Fitting a nanobody to a loop-rich surface of a Parcubacteria endonuclease

How does a binder grip a surface made mostly of loops? On this endonuclease from the Parcubacteria group, nonpolar side chains lie among charged ones and exposed backbone. A nanobody must cover the greasy parts while leaving the polar groups with partners. All structures and outcomes here are computed, and none has been measured.

Target sequence: MAVIGGKATSPKAARGVSGIRKDIDDETCFYSRWEANIARVFNFERIAWVHQPQRFSLGSHTYTPDFFLPDRGVYVEVKNYWNAYSLERDTKFRALYPNIPLRVISKKEYMKLQSLYAKDIKNWEYINSDWPESV

Starting nanobody, the first running best: QVQLVESGGGLVQAGGSLRLSCAASGFTVADSFLAWYRQAPGKEREWVAAISFDPGRRKYADSVKGRFTISRDNAKNTVYLQMNSLKPEDTAVYYCYVILVEQYWGQGTQVTVSA

Residues are numbered sequentially along each chain, without an antibody numbering scheme. Mutations are always in the binder, and each mutant is made from and compared with the running best.

1. Binder Ser32, in CDR1, only grazes target Gln54. For predicted binding, is S32L an upgrade or a downgrade? Prediction: neither, a sideways move, so serine stays. Leucine also just brushes Gln54, while binder Lys59 stops packing on target Trp49. The extra nonpolar bulk apparently finds little to cover.

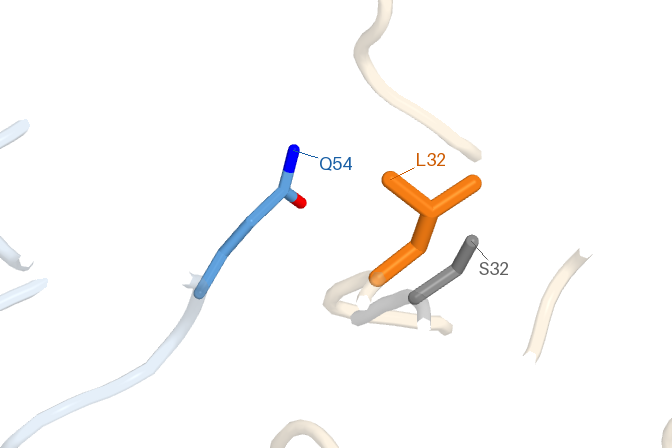
S32L beside target Gln54, with the old side chain gray, the new one orange and target residues blue. In every panel, a dashed line is a polar contact in that particular model; the text follows the consensus of the predictions, so the two can differ.

2. Binder Ser52, in CDR2, rests against target Pro53. Would swapping the running best for the S52F mutant improve modelled binding? Prediction: no, a large setback. The mutant has no reliable pose on the target. Serine probably occupies a gap too narrow for a phenyl ring.

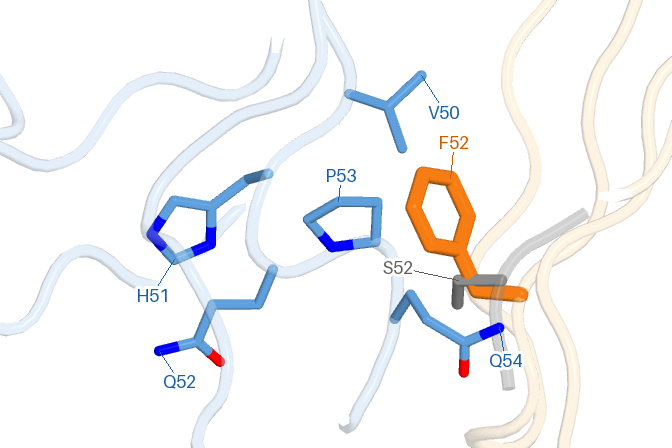
S52F laid onto the earlier design's pose, with target residues Val50 through Gln54.

3. Binder Arg57, in CDR2, hydrogen-bonds to the backbone of target His51. Is R57D expected to bind more strongly than the running best? Prediction: no, more weakly, and its placement is uncertain. Aspartate is short and negative, so it likely cannot replace a long side chain that donates hydrogen bonds.

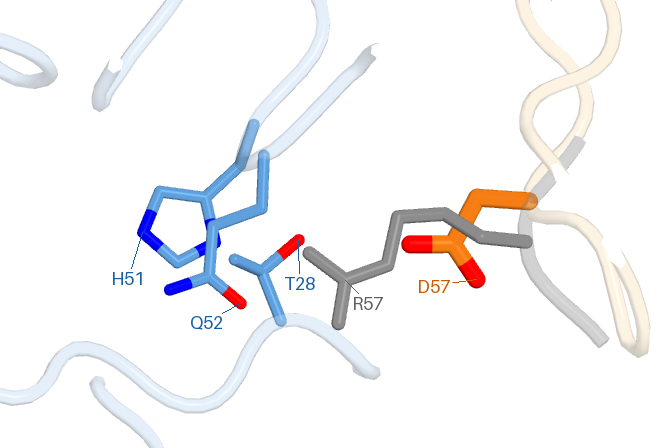
R57D near target Thr28, His51 and Gln52.

4. Binder Phe33, in CDR1, lies against target Val50, Pro53, Gln54 and Phe68. Gain, loss or no change from F33Q? Prediction: a large loss, with no dependable docking arrangement. This patch is mostly hydrocarbon, and burying a polar amide there probably costs hydrogen bonds to water with little in return.

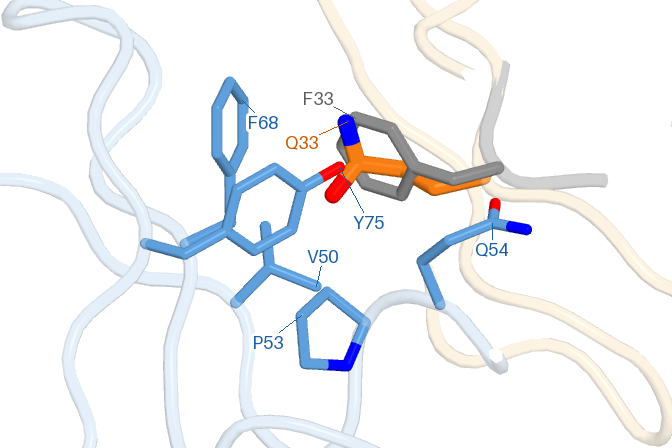
F33Q among target Val50, Pro53, Gln54, Phe68 and Tyr75.

5. Binder Phe53, in CDR2, covers target Pro53, Gln54, Arg55 and Thr64. Binder Ile99, in CDR3, touches target Tyr75 and Ile100 and makes a backbone hydrogen bond to Gln54. Is modelled binding preserved in F53Q+I99W? Prediction: no, it is greatly reduced, and no convincing complex forms. Losing one ring or accommodating another could be responsible; the pair cannot tell us which.

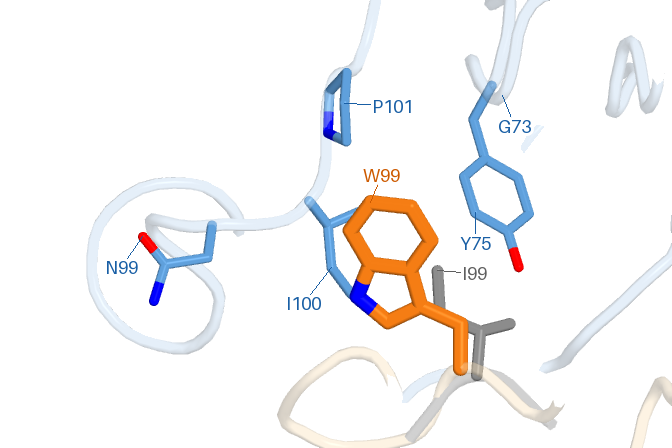
I99W near target Gly73, Tyr75, Ile100 and Pro101.

6. Binder Ile99 again starts against target Tyr75 and Ile100, its backbone bonded to Gln54. Is I99Y a predicted upgrade or downgrade? Prediction: a downgrade, with an unsettled pose. A long, flat ring may fit poorly where a compact, branched side chain sits.

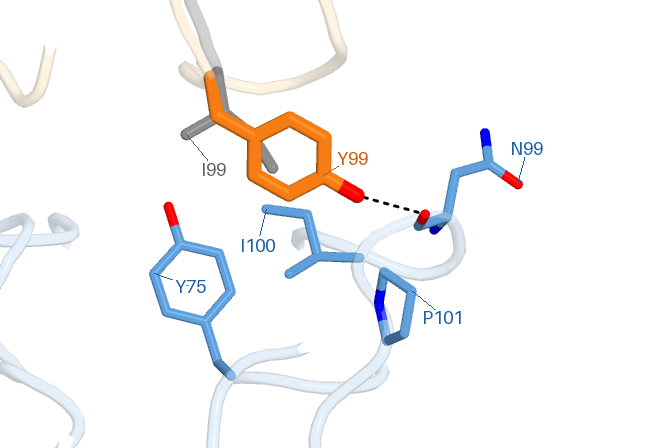
I99Y with target Tyr75, Asn99, Ile100 and Pro101.

7. Binder Phe33 sits on the target's Val50, Pro53, Gln54 and Phe68, and binder Phe53 spans Pro53 through Arg55 plus Thr64. Would F33L+F53Y improve modelled binding? Prediction: yes, a large improvement, and this becomes the running best. Leu33 keeps the Val50, Pro53 and Phe68 contacts and makes a backbone hydrogen bond to Gln54. Tyr53 retains its predecessor's contacts, adds target Gln52 and bonds backbone to backbone with Pro53. Binder Asp31 gains a salt bridge to target Arg55, and binder Arg57 bonds to the backbone of target Glu27. The loops may be seating more closely, though neither mutation can be credited alone.

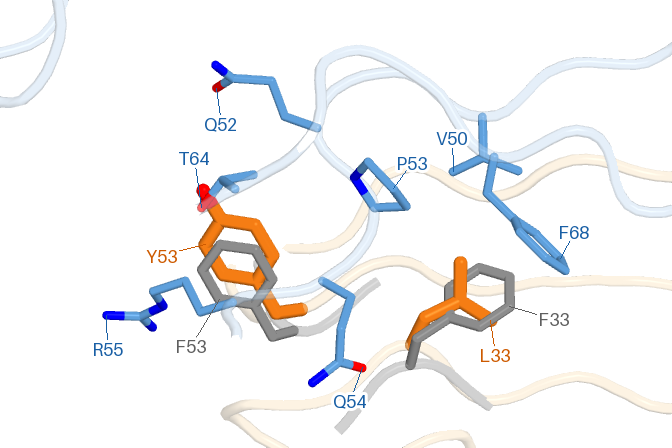
F33L+F53Y against target Val50, Gln52 through Arg55, Thr64 and Phe68.

8. Binder Ser32 now skims target Pro53 and Gln54. Is S32T expected to bind more strongly than the running best? Prediction: no, about equally, so it is not kept. Threonine just reaches Gln54. Binder Ile99 gains a backbone bond to Gln54 and contact with target Phe68, while binder Tyr53 leaves target Gln52. These shifts seem to amount to little.

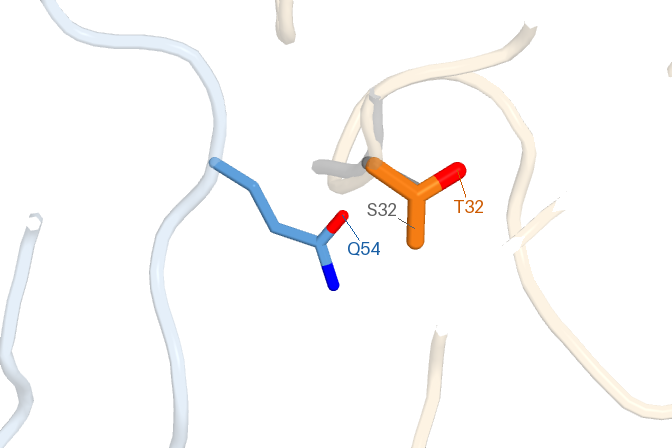
S32T beside target Gln54.

9. In the running best, binder Ile99 leans on target Tyr75 and Ile100. Gain, loss or no change from I99W alone? Prediction: a loss. Tryptophan keeps both contacts and also reaches target Phe68, Gly73 and Pro101, but binder Lys59 loses its hydrogen bond to the backbone of target Trp49. The bulky ring may nudge the nanobody out of position, so touching more surface need not help.

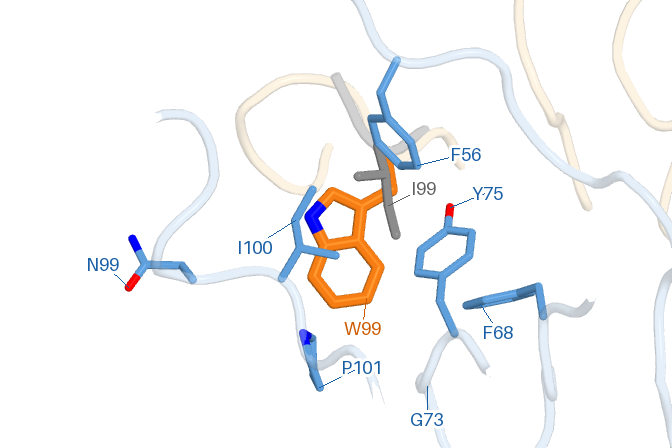
I99W among target Phe68, Gly73, Tyr75, Ile100 and Pro101.

10. Binder Leu33 covers target Val50, Pro53 and Phe68, with a backbone bond to Gln54. Binder Leu100, in CDR3, lightly touches target Phe56, Tyr97 and Ile100. Is modelled binding preserved in L33S+L100I? Prediction: no, it falls sharply, leaving no trustworthy pose. Given F33Q, a polar serine on that greasy patch is the likelier cause, though L100I may contribute.

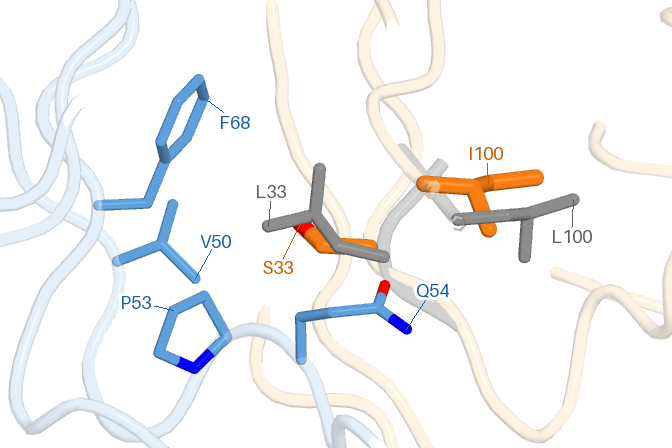
L33S+L100I, with target Val50, Pro53, Gln54 and Phe68.

11. Binder Tyr53 lies along target Gln52 through Arg55 and Thr64, backbone-bonded to Pro53. Binder Lys59, in CDR2, packs against target Trp49 and Val50 and bonds to the Trp49 backbone. Is Y53R+K59L a predicted upgrade or downgrade? Prediction: a large downgrade, with no credible complex. Arginine brings positive charge near target Arg55, and leucine's side chain cannot donate a hydrogen bond. Either could be to blame.

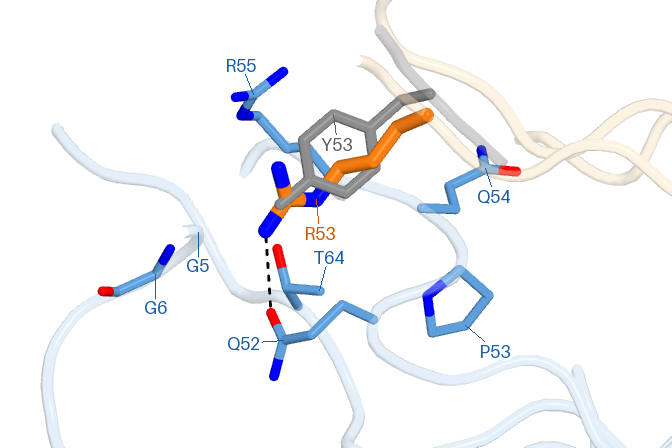
Y53R near target Gln52 through Arg55 and Thr64.

12. Binder Tyr53 rests on a target stretch that includes the positively charged Arg55. Would Y53D improve modelled binding? Prediction: no, a setback. Aspartate keeps the Pro53 backbone bond and Gln54 contact, and makes both a salt bridge and a backbone-directed hydrogen bond to Arg55. However, the ring's wider packing disappears, as do the links from binder Asp31 to Arg55 and binder Arg57 to target Glu27. Trading one salt bridge for another probably cannot repay those losses, even with small gains at binder Leu33 and Ile99.

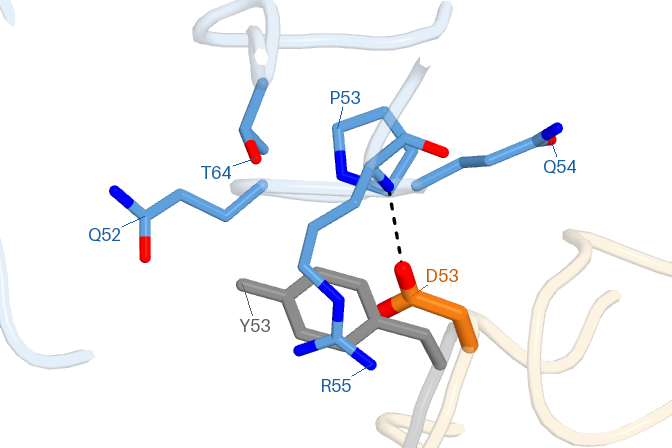
Y53D alongside target Gln52 through Arg55 and Thr64.

13. Binder Ser52 abuts target Pro53, and binder Ile99 meets target Tyr75 and Ile100. Is S52L+I99R expected to bind more strongly than the running best? Prediction: no, far more weakly, with no well-defined pose. Leucine may crowd Pro53, and arginine puts a long, charged group in largely nonpolar surroundings. Their effects cannot be separated here.

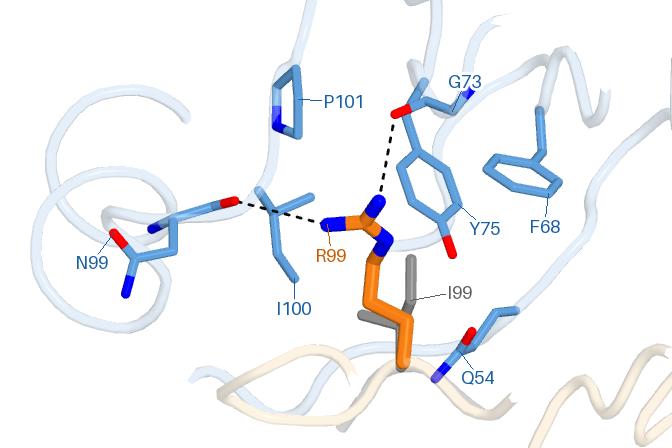
I99R amid target Gln54, Phe68, Tyr75 and Ile100.

14. Binder Lys59 lays its carbon chain against target Trp49 and Val50 and hydrogen-bonds to the Trp49 backbone. Gain, loss or no change from K59G? Prediction: a large loss. Glycine makes no lasting target contact, and binder Arg57 loses its bond to target Glu27, although binder Ile99 gains one to Gln54. Lysine's combination of a greasy stem and a polar tip seems to anchor this side.

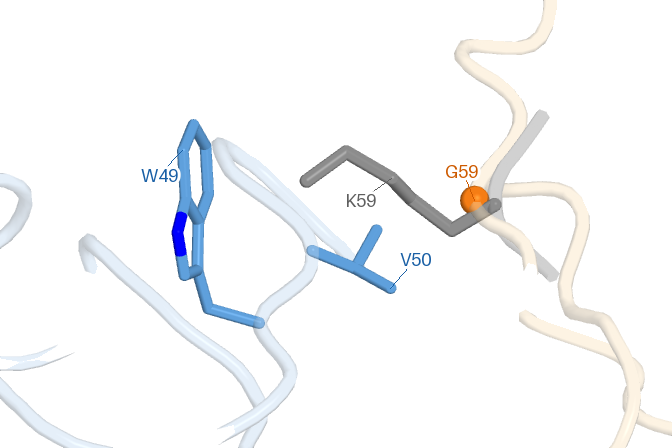
K59G next to target Trp49 and Val50.

15. Binder Arg57 touches target Glu27 and bonds to its backbone. Is modelled binding preserved in R57Y? Prediction: no, it is reduced. Tyrosine moves onto target Thr28 and His51 and bonds to the Cys29 backbone, while binder Lys59 loses its Trp49 hydrogen bond. As aspartate also fares poorly, arginine's flexible reach and positive charge may suit this acidic neighborhood.

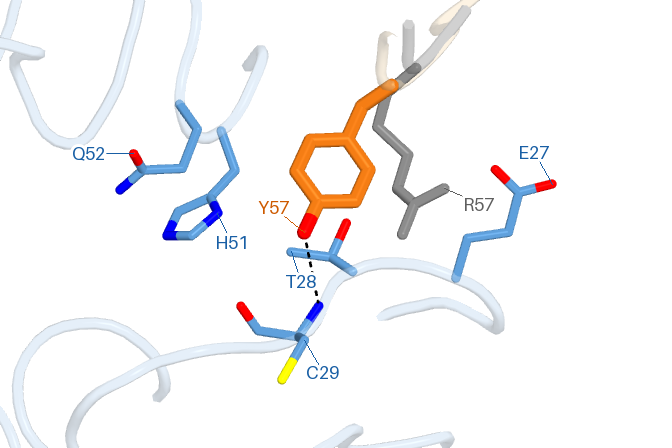
R57Y near target Glu27, Thr28, Cys29 and His51.

16. Binder Ile99 contacts target Tyr75 and Ile100. Is I99V a predicted upgrade or downgrade? Prediction: an upgrade, and the new running best. Valine keeps both contacts, adds target Phe56 and makes a backbone hydrogen bond to target Gln54, while binder Leu33 gives up its own. Being one carbon smaller may let CDR3 settle closer, consistent with the poorer showing of larger residues here.

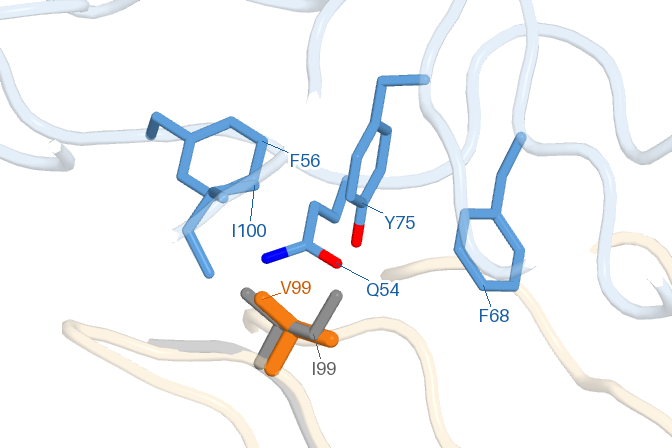
I99V among target Gln54, Phe56, Phe68, Tyr75 and Ile100.

17. Binder Glu102, in CDR3, makes only glancing contact with target Ile100. Would E102G improve modelled binding? Prediction: no, a setback. Glycine touches Ile100 just as faintly, so the contacts do not explain the result. Its flexibility might loosen the loop.

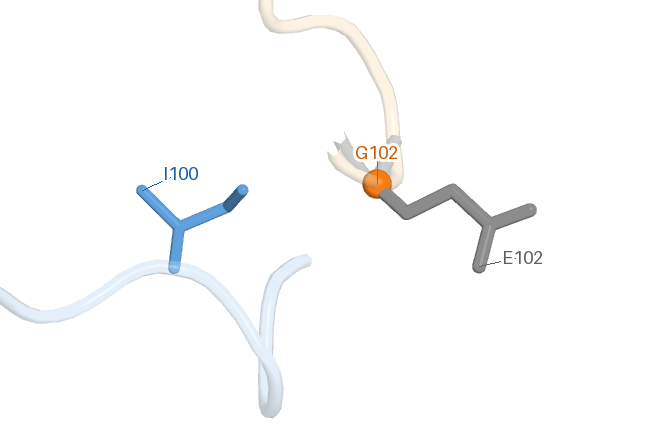
E102G near target Ile100.

18. Binder Ser32 sits at the rim, scarcely meeting target Gln54. Is S32Y expected to bind more strongly than the running best? Prediction: yes, more strongly, and it is carried forward. Tyrosine brushes target Pro53, Gln54 and Arg55. Such light contacts leave the gain largely unexplained, though a ring might shelter this edge in a way leucine and threonine cannot.

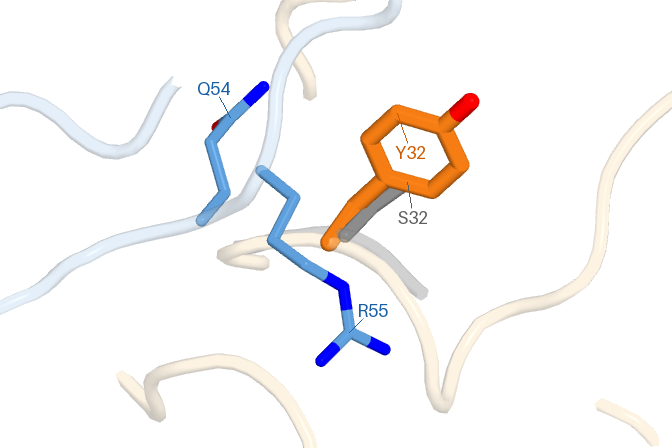
S32Y beside target Gln54 and Arg55.

The best design overall carries S32Y+F33L+F53Y+I99V. It is predicted to bind far better than the starting nanobody, with a confidently modelled interface.

Final sequence: QVQLVESGGGLVQAGGSLRLSCAASGFTVADYLLAWYRQAPGKEREWVAAISYDPGRRKYADSVKGRFTISRDNAKNTVYLQMNSLKPEDTAVYYCYVVLVEQYWGQGTQVTVSA

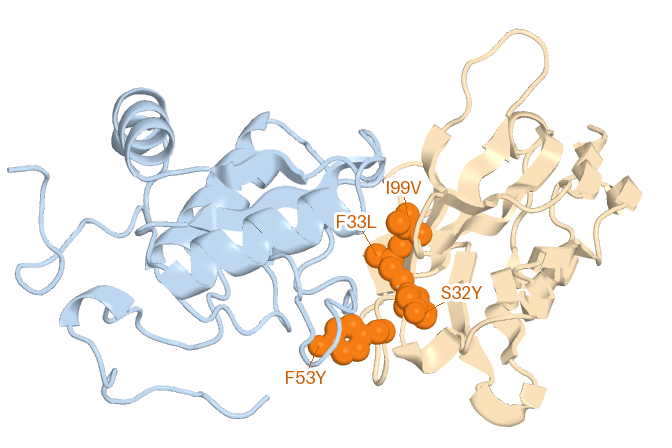
The final complex, with the target pale blue, the binder pale orange and side chains that differ from the start as orange spheres.

What does this target want from a binder? The predictions favor nonpolar packing and backbone hydrogen bonds along its Trp49 to Phe56 loop. Binder position 33 suits a hydrophobic residue over target Val50, Pro53 and Phe68, and position 53 an aromatic ring along Pro53 through Arg55, with leucine and tyrosine the best pair tried. Position 52 favors a small serine, 59 a lysine reaching the Trp49 backbone, and 99 a compact valine against target Phe56 and Ile100. Binder framework residues Tyr37 and Trp47, never mutated, hold target Pro70.

Around the edges, the predictions favor Tyr32, Arg57 and Glu102 in the binder, although none makes a firm contact in the final model. They disfavor polar residues at 33, bulk at 52 or 99, glycine at 59 or 102, and giving up the ring at 53 for a salt bridge.